# Mutations in a nanobody against a Cloacibacterium repressor

The target was a penicillinase repressor family protein from Cloacibacterium: MTSGEEQVMKIIWKLGPTYLKDIMLAFPEPKPHQNTVSTFLKNLVTKNYLKPASEGRIHKYEISVTQENYKKTLLKNFILNFYDNNPNALLVDLMNEGMVQLSMPEKEKEKDKKKKKKKKK

The starting nanobody, numbered sequentially along its chain, was: QVQLVESGGGLVQAGGSLRLSCAASGRISSNYEMGWFRQAQGKEREFVATIDLDFGFTYYTNSVKGRFTISRDDATNTVYLQMNSLKPEDTAIYYCAATNEVSDDDEVKASDFDYWGQGTQVTVSS

In silico complex, binder last:
Amino acid sequence: MTSGEEQVMKIIWKLGPTYLKDIMLAFPEPKPHQNTVSTFLKNLVTKNYLKPASEGRIHKYEISVTQENYKKTLLKNFILNFYDNNPNALLVDLMNEGMVQLSMPEKEKEKDKKKKKKKKK
Amino acid sequence: QVQLVESGGGLVQAGGSLRLSCAASGRISSNYEMGWFRQAQGKEREFVATIDLDFGFTYYTNSVKGRFTISRDDATNTVYLQMNSLKPEDTAIYYCAATNEVSDDDEVKASDFDYWGQGTQVTVSS
């Protein structure tokens, strides 16, 4: 999905199934020409993110891929490609950036205490 | 930049069939819509049928539904109008039309179309 196509999908995910004119109204300034948005919509249909339905001359665009499922796929691919399929490595990076705080599991705290007791003996 | 050449018109008896062709040449962009209009003597040019070139959806004026079929051959960039069960009131000059602009309005107007053929006469005798 290109950046223009993604911008269109974000609008459609907010609006629900919709028409070109509603997408154009919702587009932030500066707006692309409506032929450009129509090209993005055609590409999104080809890529199976949308399904067009005929309602006379104009088309209603139905959603084939929800935003939730798209985000899951992106996240899985990002972790696969940049973290060797290890999501904990991403979590560590998020902690280092100050974006998330992680609480240590109580079992790990107890395991560390048991290791220290064994070493004293 | 787009040239449209119609063919297939002629004289036919009521109840008969004709197939019109419209060959498009020149530069064709995405979001292209093509269609047919007709103009009977002394009347306004009226919409007959359109085909959306992105998805192949068709749309017809009510008086021709079930009798006329618009189709396209993507390989030859040719649009066809199969006209069956012809009536004397179908007598008109038939024009092929095309546009490079996507429509957001379900009313089909002649002003929506940028390119026009020369027209072909269809005459239906009783």

All structures and outcomes here were computed rather than measured, and remain unverified predictions.

Mutant 1. The binder received histidine in place of Asp52, isoleucine in place of Phe55 and histidine in place of Tyr59. Asp52 had hydrogen-bonded to target His59, Phe55 had lain against target Lys42, Val45, Pro52, His59 and Tyr61, and Tyr59 had covered target Gly56 and Arg57. The substitutions sharply reduced predicted affinity. No reliable pose emerged, perhaps because three CDR2 contacts were disturbed at once.

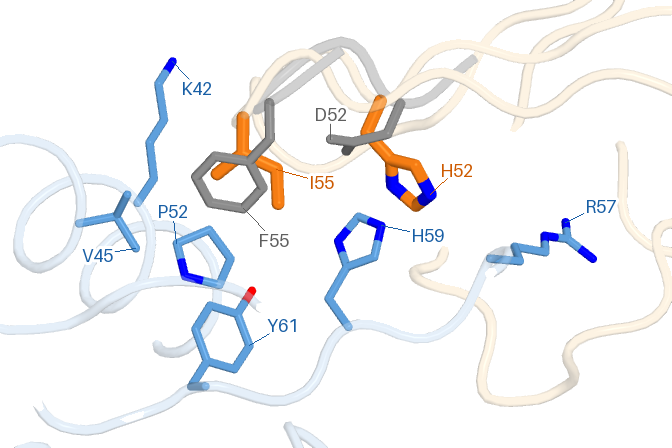
Isoleucine for Phe55 and histidine for Asp52 near target Pro52, His59 and Tyr61, with old side chains gray, new ones orange and target residues blue. Here and below, any dashes link polar atoms that lie close in one sampled model; the text goes by what most predictions agree on, which may be fewer bonds.

Mutant 2. This carried methionine in place of Glu33, leucine in place of Phe57 and histidine in place of Phe113. Glu33 had formed a salt bridge with target Arg57, which Phe113 only grazed, while Phe57 had rested on target Pro52, Ala53, Ser54 and His59. Swapping these in left a much weaker predicted binder. It could not be placed with confidence, and losing the charge pair was one plausible cause.

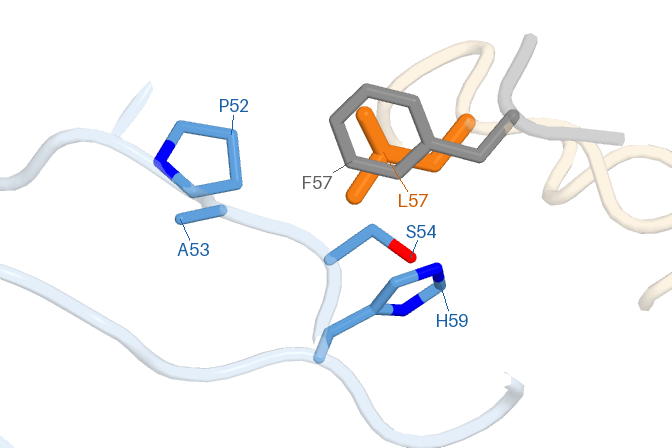
Leucine for Phe57 beside target Pro52, Ala53, Ser54 and His59.

Mutant 3. Tyrosine went in place of Phe55, on the target patch around Val45 and Tyr61, and asparagine in place of Asp106, which had brushed target Arg57 and Ile58. When both were introduced, the modelled complex was tighter, and this became the working design. Tyr55 kept most of the ring packing and added a hydrogen bond to target Tyr61. Asn106, whose amide can donate hydrogen bonds as a carboxylate cannot, engaged the target backbone at Glu55, Arg57 and Ile58. Either could have supplied the gain.

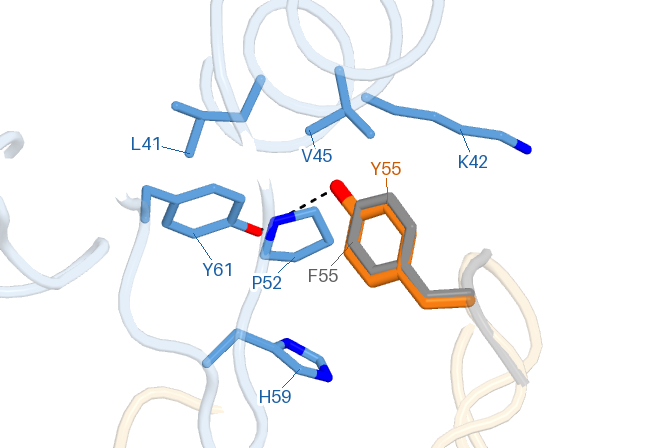
Tyrosine for Phe55 among target Val45, Pro52, His59 and Tyr61.

Mutant 4. Next came arginine in place of Asp54, the salt-bridge partner of target Lys42, and serine in place of Tyr59, which had lain over target Gly56 and Arg57. In the model, the pair appeared to leave the nanobody far worse at binding. There was no dependable pose, but like charges near the lysine and the missing ring probably both hurt.

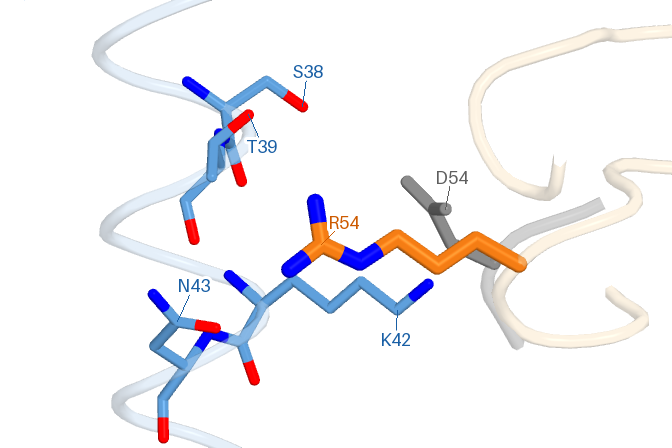
Arginine for Asp54, laid onto the earlier design's pose, near target Ser38 and Lys42.

Mutant 5. The mutations were aspartate in place of Tyr32, glutamine in place of Tyr55 and threonine in place of Asn100. Tyr32 and the Asn100 backbone had contacted target Asn35, and Tyr55 had bonded to target Tyr61. The substitutions greatly lowered computed affinity. With no trustworthy pose, the loss of two aromatic contacts was only a likely explanation.

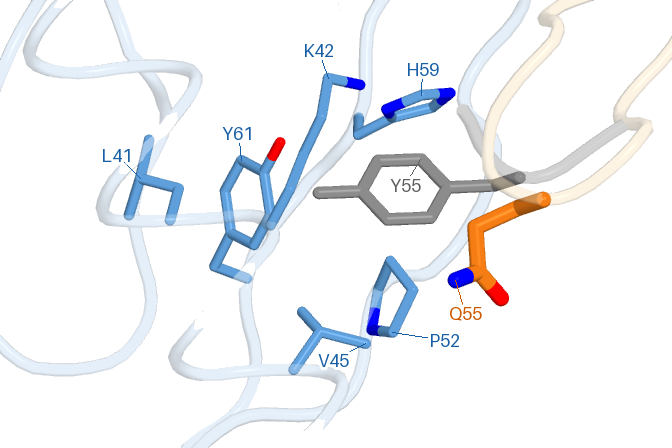
Glutamine for Tyr55 near target Val45, Pro52 and Tyr61.

Mutant 6. CDR3 took leucine in place of Asp104, which had skimmed target Lys21, Gln34 and Ile58, and aspartate in place of Asn106, which had bonded to the target backbone. The swaps left an about equally good predicted binder, and the working design stood. Leu104 settled against target Leu20, Lys21 and Gln34, while binder Glu101 reached target His33 and binder Asp105 paired with target Lys21. Asp106 leaned on target Ile58 without the backbone bonds, so gains and losses may have cancelled.

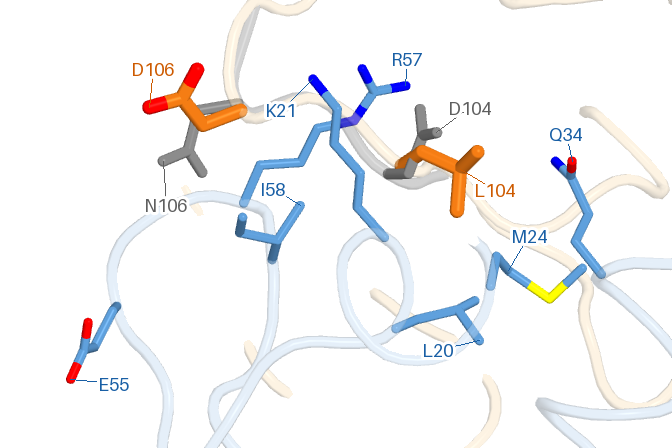
Leucine for Asp104 and aspartate for Asn106, with target Leu20, Lys21, Gln34 and Ile58.

Mutant 7. CDR2 received tryptophan in place of Asp54, valine in place of Tyr55 and valine in place of Thr58. The originals had, respectively, paired with target Lys42, covered the target's Tyr61 patch, and grazed target Ser54 and Gly56. With these introduced, the predicted complex was much weaker. Trp54 took over the patch while Val55 hardly reached it, suggesting that a ring from the neighbouring position could not replace both tyrosine and salt bridge.

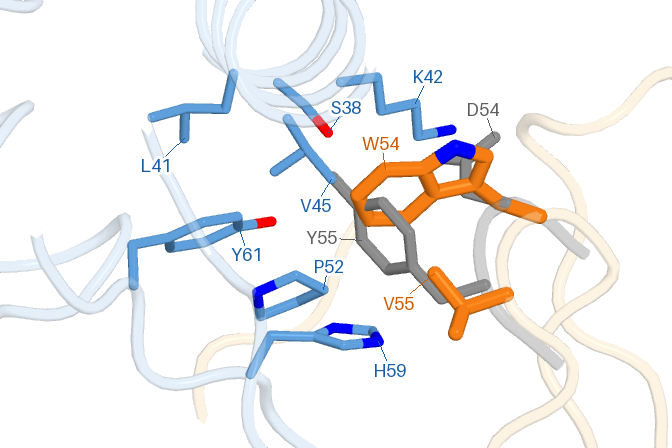
Tryptophan for Asp54 and valine for Tyr55, with target Lys42, Val45, His59 and Tyr61.

Mutant 8. This had phenylalanine in place of Tyr55, the partner of target Tyr61, and glutamine in place of Val108, which had sat against target Arg57. In the model, it appeared far worse at binding. Both new residues still packed, but the hydrogen bond to Tyr61 vanished, and binder Tyr59 and Asp105 lost contact with Arg57. Since the starting design had accommodated Phe55, polar Gln108 may have contributed by unsettling the arginine's surroundings.

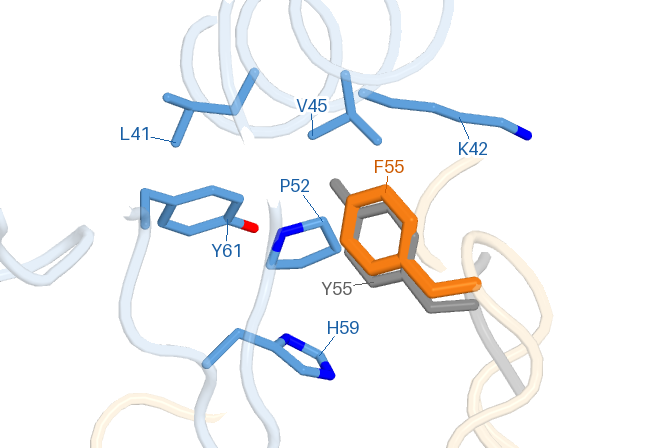
Phenylalanine for Tyr55 among target Lys42, Val45, Pro52 and Tyr61.

Mutant 9. Glycine went in place of Asp54, aspartate in place of Phe57 and threonine in place of Val108. On the target, these positions had met Lys42, the Pro52 strand and Arg57, respectively. The substitutions cut expected affinity steeply. No convincing pose was found, plausibly because a salt bridge and two nonpolar side chains went together.

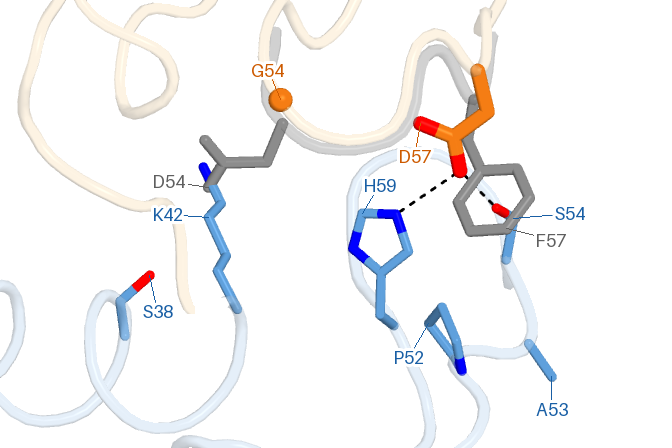
Aspartate for Phe57 and glycine for Asp54, near target Lys42, Pro52 and His59.

Mutant 10. Lysine stood in place of Tyr55, on the target's Tyr61 patch, and leucine in place of Val102, which had nestled among target Leu20, Gln34, Asn35 and Ser38. Swapping them in gave a far weaker predicted binder. Its placement was uncertain; a charge near target Lys42 or crowding by the larger leucine could have been responsible.

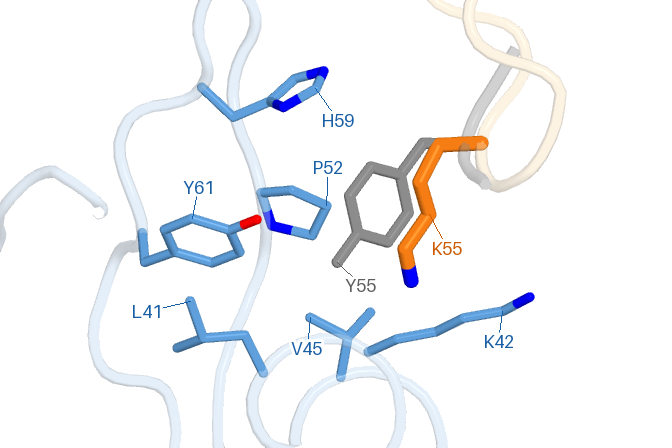
Lysine for Tyr55, laid onto the earlier design's pose, near target Lys42, Val45 and Tyr61.

Mutant 11. Leucine was put in place of both Tyr32, which had touched target Asn35, and Phe57, which had lain along target Pro52 to Ser54 and His59. Once these were introduced, the computed complex was much weaker. Leu32 made no lasting contact, and Leu57 met only target Arg57 and His59. Binder Asp52 also lost target His59, and Tyr55 lost target Val45, hinting that one or both rings had helped seat CDR2.

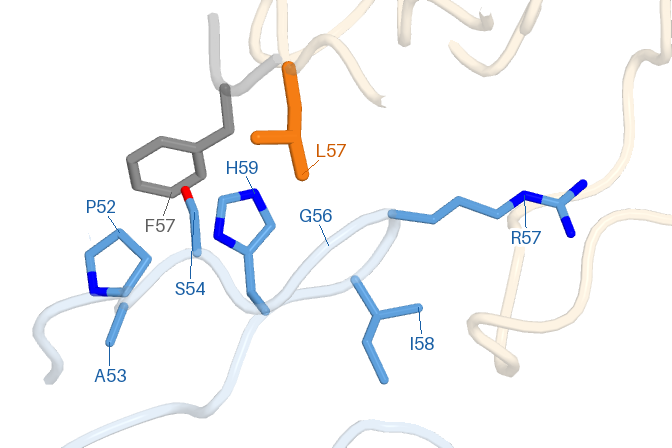
Leucine for Phe57 beside target Pro52, Ser54, Arg57 and His59.

Mutant 12. This combined proline in place of Tyr55, on the target's Tyr61 patch, with glutamate in place of Asp112, a salt-bridge partner of target Arg57. In the model, the changes appeared to make binding far worse. Glu112 kept that bridge, but Pro55 reached only target Pro52 and His59, and binder Asp54 traded its bridge to target Lys42 for a backbone hydrogen bond. Proline probably removed packing and distorted the loop.

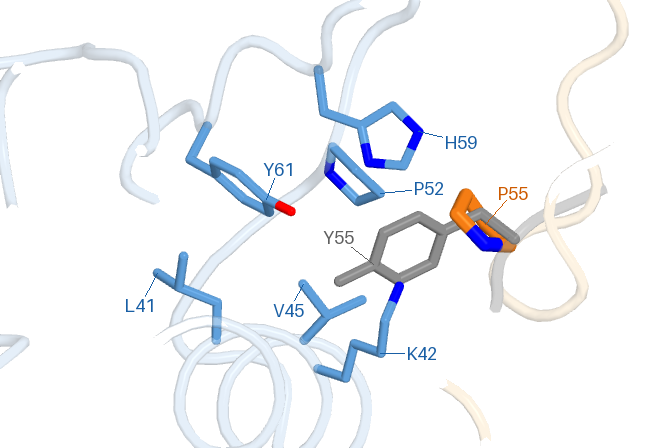
Proline for Tyr55 near target Pro52, His59 and Tyr61.

Mutant 13. The binder took aspartate in place of Phe57, proline in place of Tyr59 and aspartate in place of Glu107. The rings had lain along the target between Pro52 and His59, and the Glu107 backbone had bonded to target Arg57. The substitutions strongly reduced predicted affinity. Pro59 and Asp107 still contacted Arg57, and Asp57 hydrogen-bonded to target Ser54 and His59, but binder Asp52 and Tyr55 lost contacts. New polar bonds apparently could not repay the lost aromatic packing.

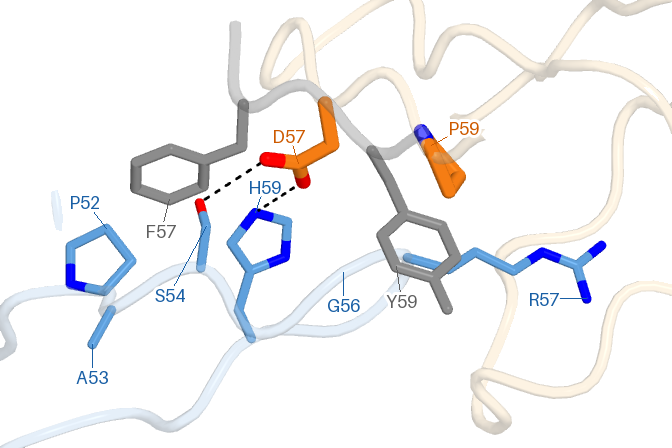
Aspartate for Phe57 and proline for Tyr59, with target Ser54, Arg57 and His59.

Mutant 14. CDR3 carried alanine in place of Asn100, tyrosine in place of Glu101 and isoleucine in place of Val108. The Asn100 backbone had bonded to target Asn35, Glu101 had brushed target His33 and Asn35, and Val108 had flanked target Arg57. These swaps left a much weaker predicted binder. The mutated residues' contacts changed little and did not explain it, though binder Val102 and Asp105 each lost a backbone hydrogen bond, possibly through a loop shift.

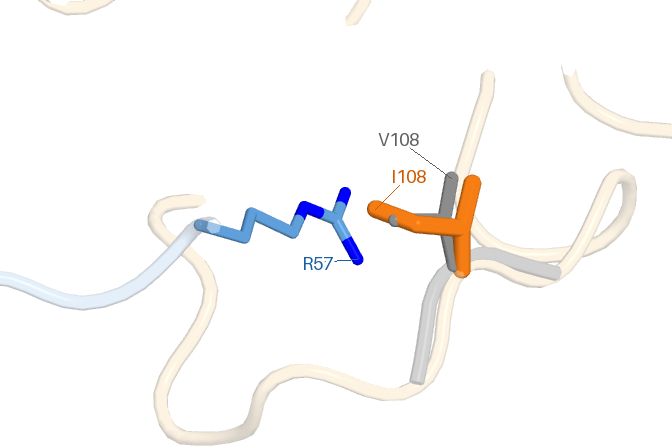
Isoleucine for Val108 beside target Arg57.

Mutant 15. Threonine went in place of Ile28, phenylalanine in place of Tyr32 and leucine in place of Asp104. Ile28 had made no consistent contact, Tyr32 had rested on target Asn35, and Asp104 had skimmed target Lys21, Gln34 and Ile58. When these were introduced, the modelled complex was tighter, and all three were kept. Thr28 stayed uninvolved, Phe32 retained the Asn35 contact, and Leu104 packed against target Leu20, Lys21 and Gln34. Binder Glu101 gained target His33, although Val102 and Asp105 each lost a contact. The leucine's packing, now with Asn106 intact, seemed the likeliest cause, but was never tested alone.

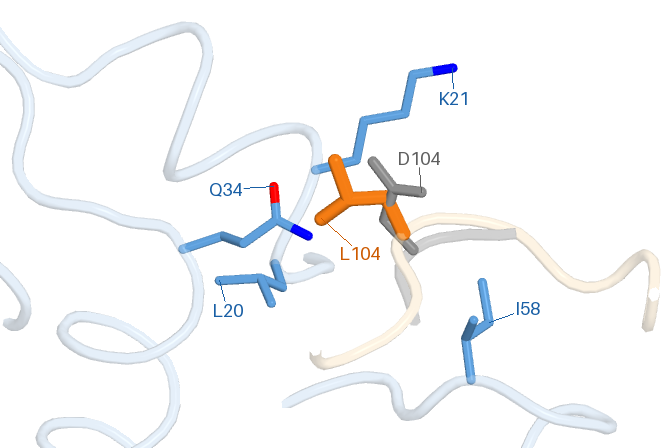
Leucine for Asp104 beside target Leu20, Lys21, Gln34 and Ile58.

The best design was mutant 15, which carried Thr28, Phe32, Tyr55, Leu104 and Asn106 and was predicted to bind better than the start, with moderate confidence in its interface: QVQLVESGGGLVQAGGSLRLSCAASGRTSSNFEMGWFRQAQGKEREFVATIDLDYGFTYYTNSVKGRFTISRDDATNTVYLQMNSLKPEDTAIYYCAATNEVSLDNEVKASDFDYWGQGTQVTVSS

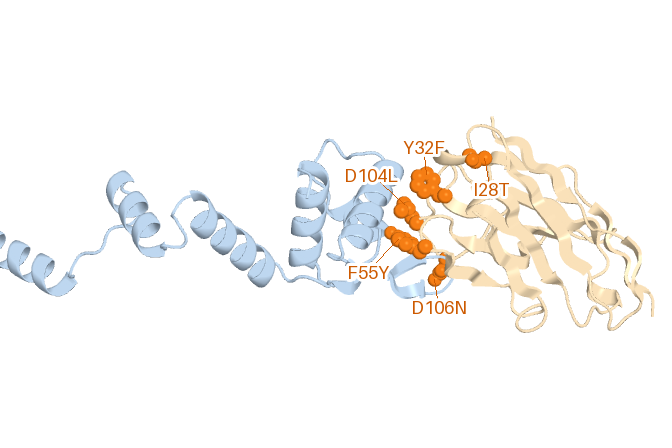
The final complex, with the target pale blue, the binder pale orange and side chains that differ from the start as orange spheres.

Overall, the predictions favored aromatic rings at binder positions 55, 57 and 59 along the target's strands and their connecting loop, with Tyr55 bonding to target Tyr61, Asp52 against target His59 and Asp54 opposite target Lys42. They favored surrounding target Arg57 with the binder's acidic Glu33 and Asp112, polar Ser103 and compact Val108. In CDR3, they preferred nonpolar Val102 and Leu104 against the target's helices, and an amide at 106 for its backbone. Mutants that stripped the CDR2 rings, removed the acid at 33 or 54, or replaced Val108 all had much weaker predicted binding, making those the changes to avoid, though each was tried only alongside other mutations.